# Side-chain swaps in a minibinder against an enoyl-CoA hydratase/isomerase family protein

The target, an enoyl-CoA hydratase/isomerase family protein from an Acidobacteriota bacterium, has the sequence: MIFLRVADIRDLDDLVRRRELVVAMGEGDVNGVAAAALMFADFAVLKENATLHIDAAEAWAGAVWRLGRKALHVQNAMSAREARDAGLCDDVTDHEAEMWLEEWMRHRSVVALDSAAALIRSRGGDRLERAEFARLFALGEPQKGLDAFLGKRKPTYS

The starting design is an 87-residue minibinder: MKAIVDTPYVKMELILSDDGKTLTLRLKDKESGEVEVLEIDTTKYSVEEMLQKLWNFAEKFADKYMKGSHHFRTKFHLLLTNYDYIN

Here is the predicted structure of the unmutated complex.
């Protein structure tokens, strides 16, 4: 897994070629390449006070990536909540990155999500998917998930 | 308690009864509309045994309805491991 602050992006091509799970956070004015990085991420979070701008070709490509033809209906500038409601990001937070990420990871199997991201991007067939499932099973991830479910709890992985 | 993975091709539901004694896996193939249901008595089986039953049922469903889908098993795994955050 890679955690990224979109303001730090230097190479969008490197980001889109990654096989790992990409979790991205935007704050302040998110535009251009930073907006693209946010929208190309596997999980995208905006700070409450962020503004997402669809004001350049890269940002437009990100909007089309997430929404397809529905991108024609989005505003050129959106609040964090408007962007989430449109499907251009996945969460909105007033927490700092470290606190948000710790809470986000607590109840998620990041190992399973990272495996899923790699499988979706790979050209491997059923054999690769079965091998990854066996690996995750050997790590005890499905057992932890089901045990928590039987106890009517959220699973805890970190 | 209920966990859901809902995709364009399949709806998966994992359901625990209020008394905790029945675990249900419901799989719906959206193309055919067919629904397959597995019920497990949680008082008779270990976690490992229940996982094996869930896995075998899911594989049988995949073989019947999900030909060529590389993502069914991945999403089924996420149902088990990330069920609060996939919906």
């Amino acid at each position: 897994m890679i955690f990224l602050r979109v303001a730090d992006i230097r190479d969008l091509d490197d980001l889109v070629r990654r096989r790992e799970l990409v979790v991205a956070m935007g704050e302040g004015d998110v535009n251009g390449v930073a907006a693209a990085a946010l929208m190309f991420a596997d999980f995208a979070v905006l700070k409450e006070n962020a503004t997402l701008h669809i004001d350049a070709a890269e940002a437009w490509a990100g909007a089309v990536w997430r929404l397809g033809r529905k991108a024609l209906h989005v505003q050129n500038a959106m609040s964090a909540r408007e962007a989430r409601d449109a499907g251009l990001c996945d969460d909105v937070t007033d927490h700092e990155a470290e606190m948000w990420l710790e809470e986000w990871m607590r109840h998620r199997s990041v190992v399973a999500l990272d495996s899923a991201a790699a499988l979706i991007r790979s050209r491997g067939g059923d054999r690769l998917e079965r091998a990854e499932f066996a690996r995750l099973f050997a790590l005890g991830e499905p057992q932890k998930g089901l045990d928590a479910f039987l106890g009517k709890r959220k699973p805890t992985y970190s | 308690m209920k966990a859901i993975v809902d995709t364009p091709y399949v709806k998966m539901e994992l359901i625990l009864s209020d008394d905790g004694k029945t675990l249900t896996l419901r799989l719906k193939d959206k193309e055919s509309g067919e629904v397959e249901v597995l019920e497990i008595d949680t008082t008779k089986y270990s976690v490992e045994e229940m996982l094996q039953k869930l896995w075998n049922f899911a594989e049988k469903f995949a073989d019947k309805y999900m030909k060529g889908s590389h993502h069914f098993r991945t999403k089924f795994h996420l149902l088990l491991t990330n069920y609060d955050y996939i919906n």

The site lies in the target's largely helical C-terminal region. Target Ala112, Leu113, Ala116 and Ile120 form one nonpolar patch, Phe133, Leu136, Phe137 and Pro142 another, and Leu146, Phe149 and Leu150 a third, while Asp126, Glu129 and Arg130 supply charge. The binder meets this surface with two helices and several strands.

All structures and effects on binding described here are judgments from a computational model, not measurements. Each mutant is built on and compared with the current lead, the best design up to that point.

1. W55M with H77L comes out ahead of the starting design in the prediction. Binder Met55, in the first helix, and Leu77, in the second, keep their predecessors' contacts, including target Phe133, and both also reach Phe137. Elsewhere, binder Arg73 loses its salt bridge to target Asp126. Aliphatic side chains plausibly fit this aromatic patch better, although neither swap can be credited alone. Both are carried forward.

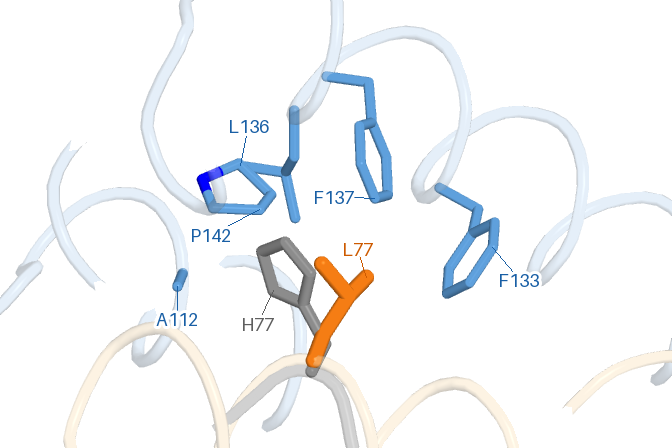
H77L is shown with the old side chain in gray, the new one in orange, and target residues including Phe133, Leu136 and Phe137 in blue. Here and below, any dashes link polar atoms that lie close in one sampled model; the description keeps to bonds found in a majority of the models.

2. L16I with Y83I falls behind in the prediction and is dropped. In the binder's second strand, Ile16 loses target Leu150. In its second helix, Tyr83 hydrogen-bonds to the backbone of target Gly145, Phe149 and Arg153, whereas Ile83, lacking a hydroxyl, merely rests against Phe149. Either swap could be responsible.

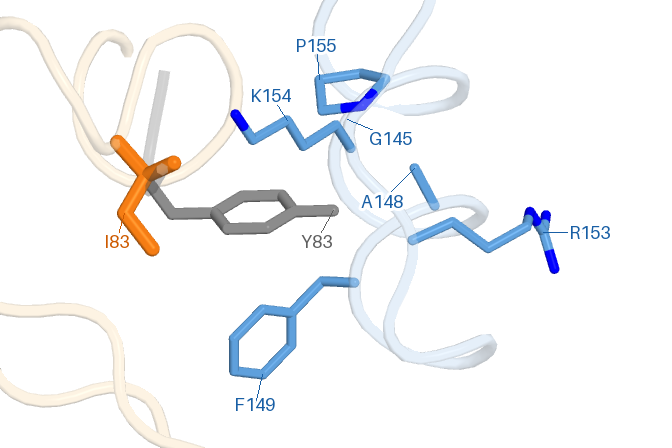
Y83I is shown beside target Gly145, Phe149, Arg153 and Pro155.

3. L78I, Y83W and D84Y together come out about level, so the current lead stands. All three lie in the binder's second helix. Ile78 preserves the contacts with target Ala112, Leu113 and Ala116, and binder Tyr84 adds target Pro155 to the existing Lys154 contact. Binder Trp83 retains much of the ring packing but hydrogen-bonds only to target Gly145.

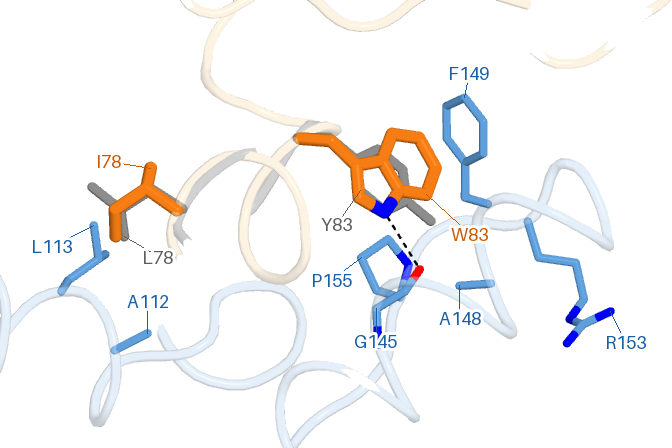
Y83W and L78I appear with target Ala112, Leu113, Gly145 and Phe149.

4. Y83T comes out behind in the prediction and is set aside. Binder Thr83 has no stable contact in place of the tyrosine's hydrogen bonds and packing, and its neighbors Asp84 and Tyr85 lose target Lys154 and Arg108, respectively. The same neighboring losses accompany Ile83, suggesting that a β-branched side chain unsettles this end of the helix.

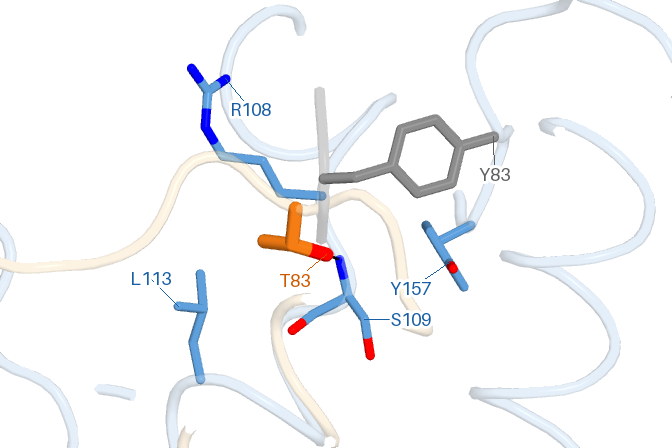
Y83T is shown with the old binder superimposed on the new pose, alongside target Arg108, Ser109, Leu113 and Tyr157.

5. L54V, T74L and T81Y put the mutant far behind in the prediction, and none is kept. In the binder's first helix, the shorter Val54 no longer reaches target Leu146. In the second, Leu74 gains packing but forfeits threonine's hydrogen bonds to target Glu129, while binder Tyr81 trades contact with target Ala112 for a hydrogen bond to the Glu141 backbone. Binder Leu78 also loses target Ala112 and Ala116, so the added bulk may displace the helix, but the three effects cannot be separated.

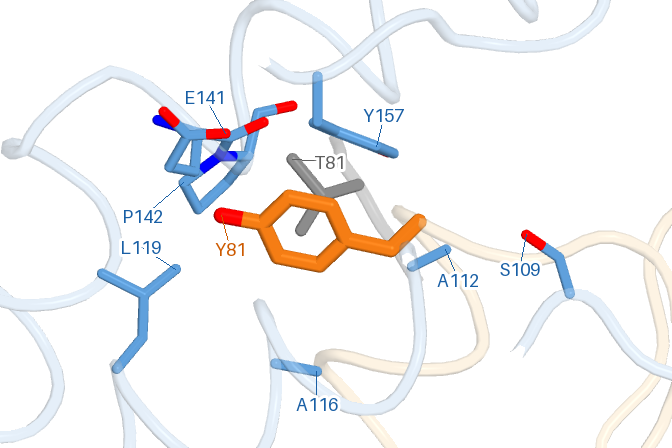
T81Y is drawn among target Ala112, Glu141, Pro142 and Tyr157.

6. L51A moves ahead in the prediction and becomes the current lead. Leu51, in the binder's first helix, touches target Phe137, Pro142, Gln143 and Leu146, while alanine touches only Gln143. Binder Val47 and Glu59 gain contacts with target Gln143 and Phe133, respectively, though other contacts disappear. The contacts alone do not explain the improvement; perhaps a small side chain lets the helix settle more comfortably.

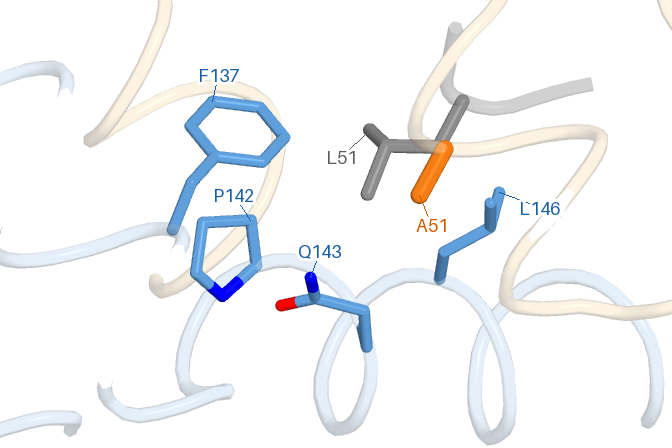
L51A is shown facing target Phe137, Pro142, Gln143 and Leu146.

7. With L14M and E59W, the design comes out behind in the prediction, and both are discarded. Binder Met14, in the second strand, keeps the contact with target Phe149. Binder Trp59, in the first helix, lies against target Arg130 and Phe133 but cannot reproduce glutamate's salt bridge to Arg130. Losing that charge pair is a plausible cause, though it is not tested alone.

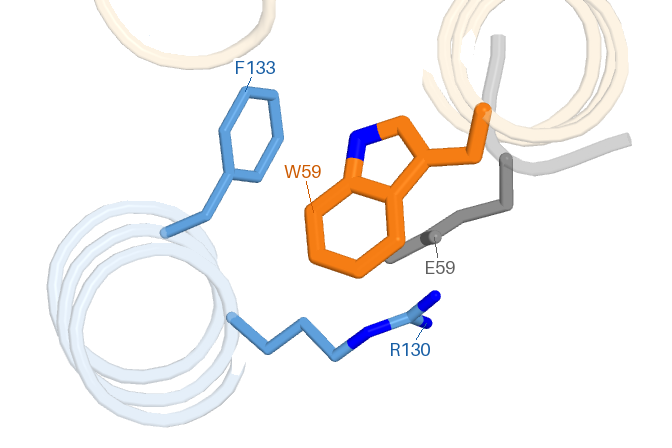
E59W appears next to target Arg130 and Phe133.

8. The prediction places A51I with L78F far behind, leaving the current lead unchanged. Binder Ile51 recovers the contacts that leucine makes at this position, and binder Phe78 adds target Ala116 to Ala112 and Leu113. More contact evidently need not mean a better fit, and one or both larger side chains may crowd the interface.

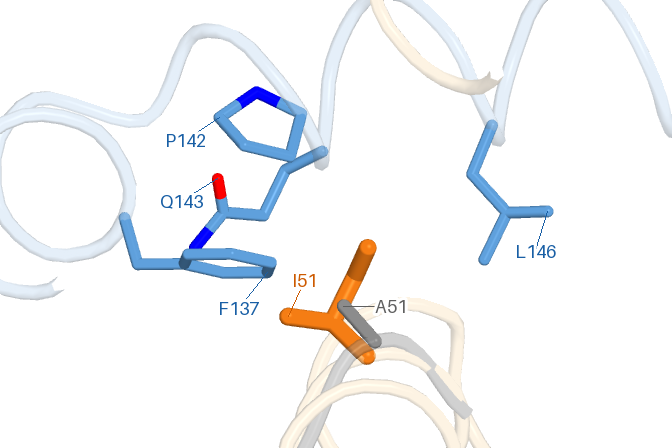
A51I is drawn with target Phe137, Pro142, Gln143 and Leu146.

9. M55K with R73F leaves the prediction essentially unchanged, and the pair is not adopted. Binder Lys55 touches target Phe133 and Phe137 as methionine does, presumably through its hydrocarbon stem. In the binder's second helix, Phe73 keeps arginine's contacts with target Glu129, Arg130 and Phe133. It also removes a positive charge near Arg130, with no evident net benefit.

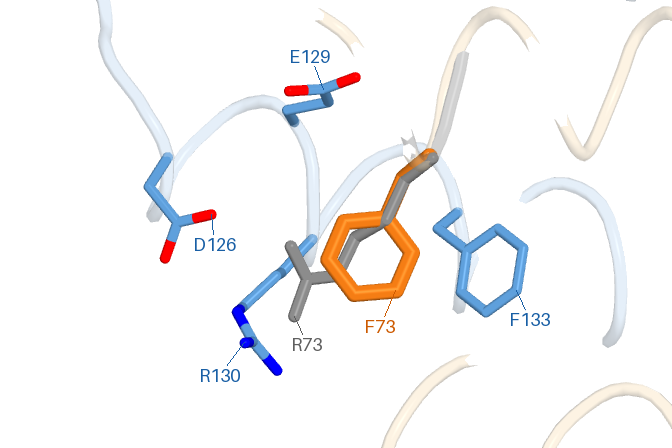
R73F is shown near target Asp126, Glu129, Arg130 and Phe133.

10. M55K, H71F and D84F come out ahead in the prediction, and all three enter the current lead. In a binder loop, His71 only grazes target Glu129, whereas Phe71 lies on Leu119 and Ile120. Binder Lys55 and Phe84 keep the existing partners at their positions, and Arg73 regains its salt bridge to target Asp126. The loop's new hydrophobic contact is an attractive explanation, but no mutant isolates it.

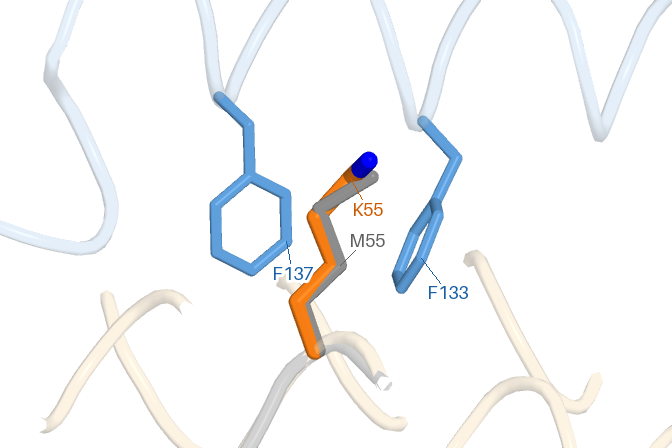
M55K appears beside target Phe133 and Phe137.

11. L80M finishes about even with the current lead and is not retained. In the binder's second helix, Met80 keeps leucine's contacts with target Phe137 and Pro142 and extends to Leu146. A flexible nonpolar chain seems to be accommodated, without predicted gain from its extra reach.

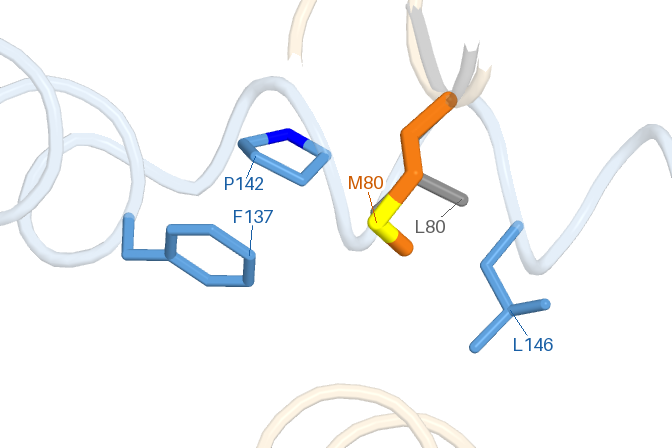
L80M is shown with target Phe137, Pro142 and Leu146.

12. Y83G makes no appreciable difference to the prediction, and tyrosine stays. Binder Gly83 gives up all the ring packing and the hydrogen bonds to target Gly145, Phe149 and Arg153. These interactions therefore look dispensable, at least in this lead. The setback with threonine may reflect its branching, or the different lead in which it is tested, more than the missing tyrosine.

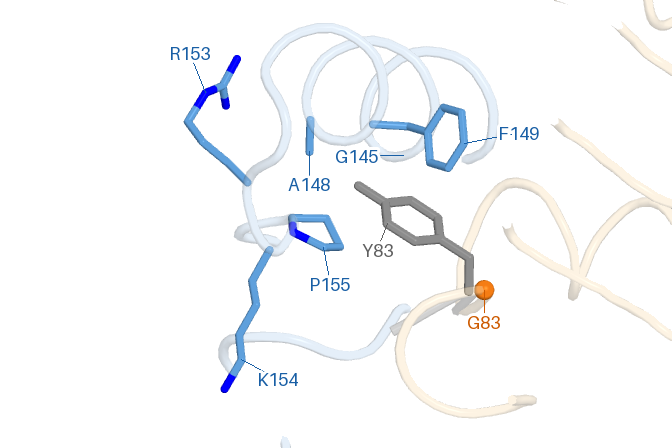
Y83G is drawn near target Gly145, Phe149, Arg153 and Pro155.

13. L54Q, D63S and L78F land far behind in the prediction and are dropped. In the binder's first helix, polar Gln54 scarcely reaches target Leu146, and binder Ser63 loses aspartate's salt bridge to target Arg130. Binder Phe78 keeps target Leu113 but loses Ala112. Both Phe78 and weakened packing at position 54 recur from earlier large setbacks, which casts suspicion on each without identifying the cause.

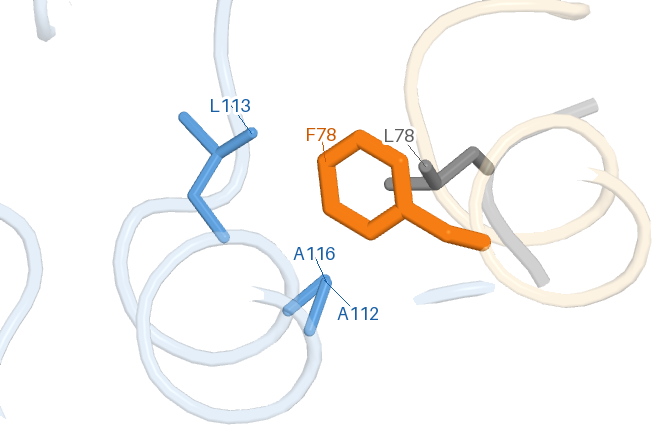
L78F is shown against target Ala112, Leu113 and Ala116.

14. L23I, F76L and L80I come out roughly level and are not carried forward. In the binder's third strand, Ile23 keeps target Phe149 but loses Leu150, which binder Thr42 now touches. In the second helix, Leu76 only brushes target Phe133, and binder Ile80 keeps target Pro142 but loses Phe137. This trimming appears tolerable, perhaps because other binder residues cover the same surfaces.

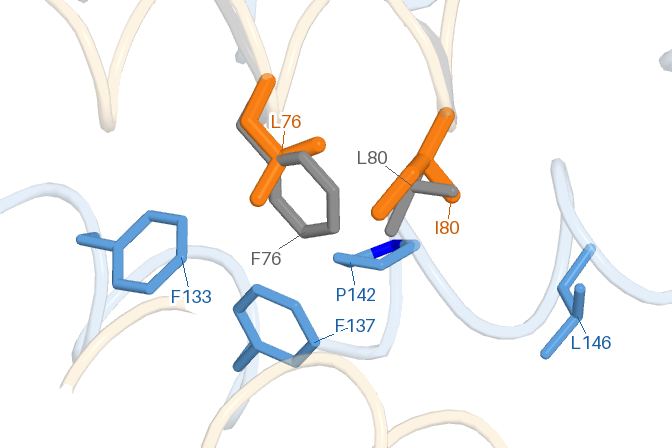
L80I and F76L appear with target Phe133, Phe137, Pro142 and Leu146.

15. For L23W with M54's parent leucine exchanged as L54M, the prediction is about the same, so the current lead remains. Binder Trp23 adds target Leu146 to Phe149 and Leu150, while binder Val47 loses its Leu146 contact. Unlike valine or glutamine, methionine at binder position 54 preserves packing against target Leu146, consistent with a preference for a nonpolar chain of sufficient length.

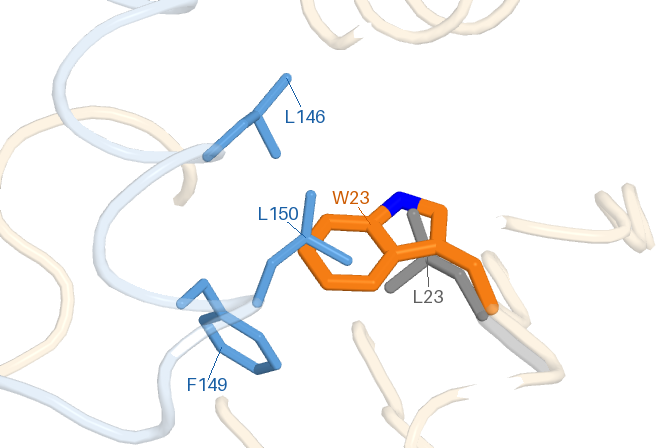
L23W is drawn beside target Leu146, Phe149 and Leu150.

16. L80F comes out far behind in the prediction and is rejected. Binder Phe80 keeps target Pro142 but exchanges Phe137 for Leu146. Further along the helix, binder Asn82 and Tyr83 lose hydrogen bonds to the backbone of target Ser109 and Gly145, respectively. Since methionine and isoleucine are tolerated here, the bulky, rigid ring probably disturbs the seating of the helix.

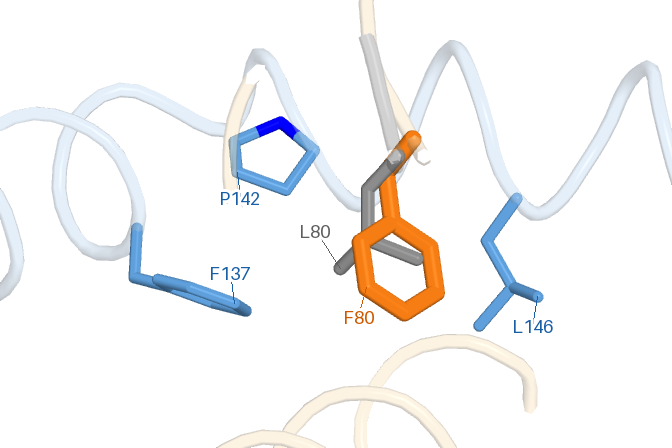
L80F is shown among target Phe137, Pro142 and Leu146.

17. K2M is about level in the prediction and is not adopted. Lysine and methionine alike make only glancing contact with target Phe149 from the binder's first strand, so this side chain probably contributes little to the interface.

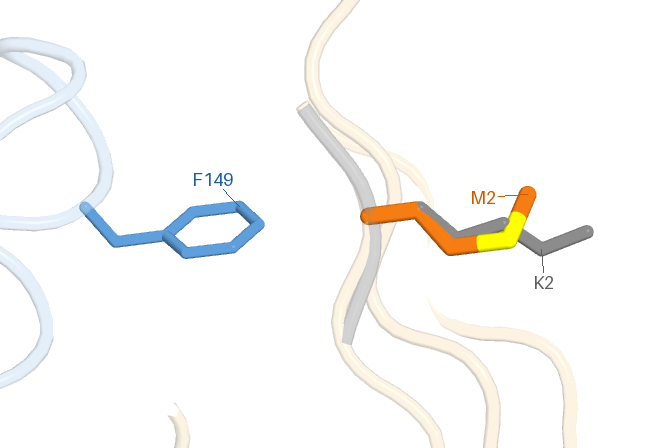
K2M appears near target Phe149.

The best design overall is mutant 10, which comes out far ahead of the start in the prediction and has a confidently modelled interface. Relative to the start, it carries L51A, W55K, H71F, H77L and D84F.

Its sequence is: MKAIVDTPYVKMELILSDDGKTLTLRLKDKESGEVEVLEIDTTKYSVEEMAQKLKNFAEKFADKYMKGSHFFRTKFLLLLTNYFYIN

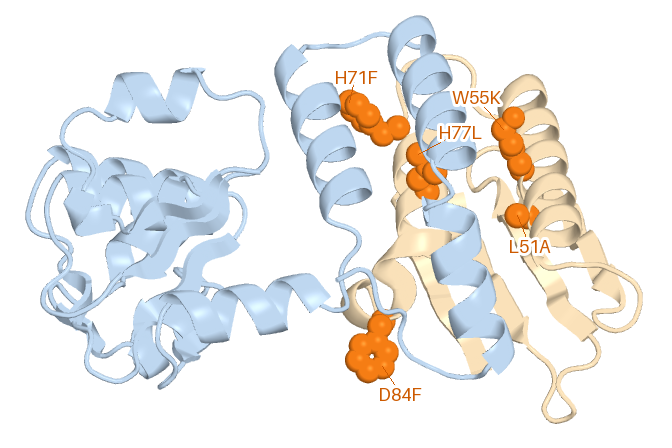
The whole final complex is shown with the target in pale blue, the binder in pale orange, and side chains that differ from the start as orange spheres.

Against this target, the predictions favor nonpolar side chains sized to fit each patch. Binder Leu77 and Leu80 cover the region around target Phe137, supported by methionine or lysine at position 55 and a small alanine at 51. Leucine or methionine at binder position 54 suits target Leu146, leucine or isoleucine at 78 suits target Ala112 and Leu113, and the strand leucines 14, 16 and 23 cover the patch around target Phe149. The favored design also places binder Phe71 on target Leu119 and Ile120. Its polar contacts pair binder Glu59 and Asp63 with target Arg130, and binder Thr74 with target Glu129.

The predictions argue most directly against phenylalanine at binder position 80 and threonine at 83, even though Tyr83 itself appears replaceable. On the less certain evidence of combined swaps, they also disfavor isoleucine at 51 or 83, phenylalanine at 78, a short or polar residue at 54, added bulk at 74 and 81, and removal of the acidic side chains facing target Arg130.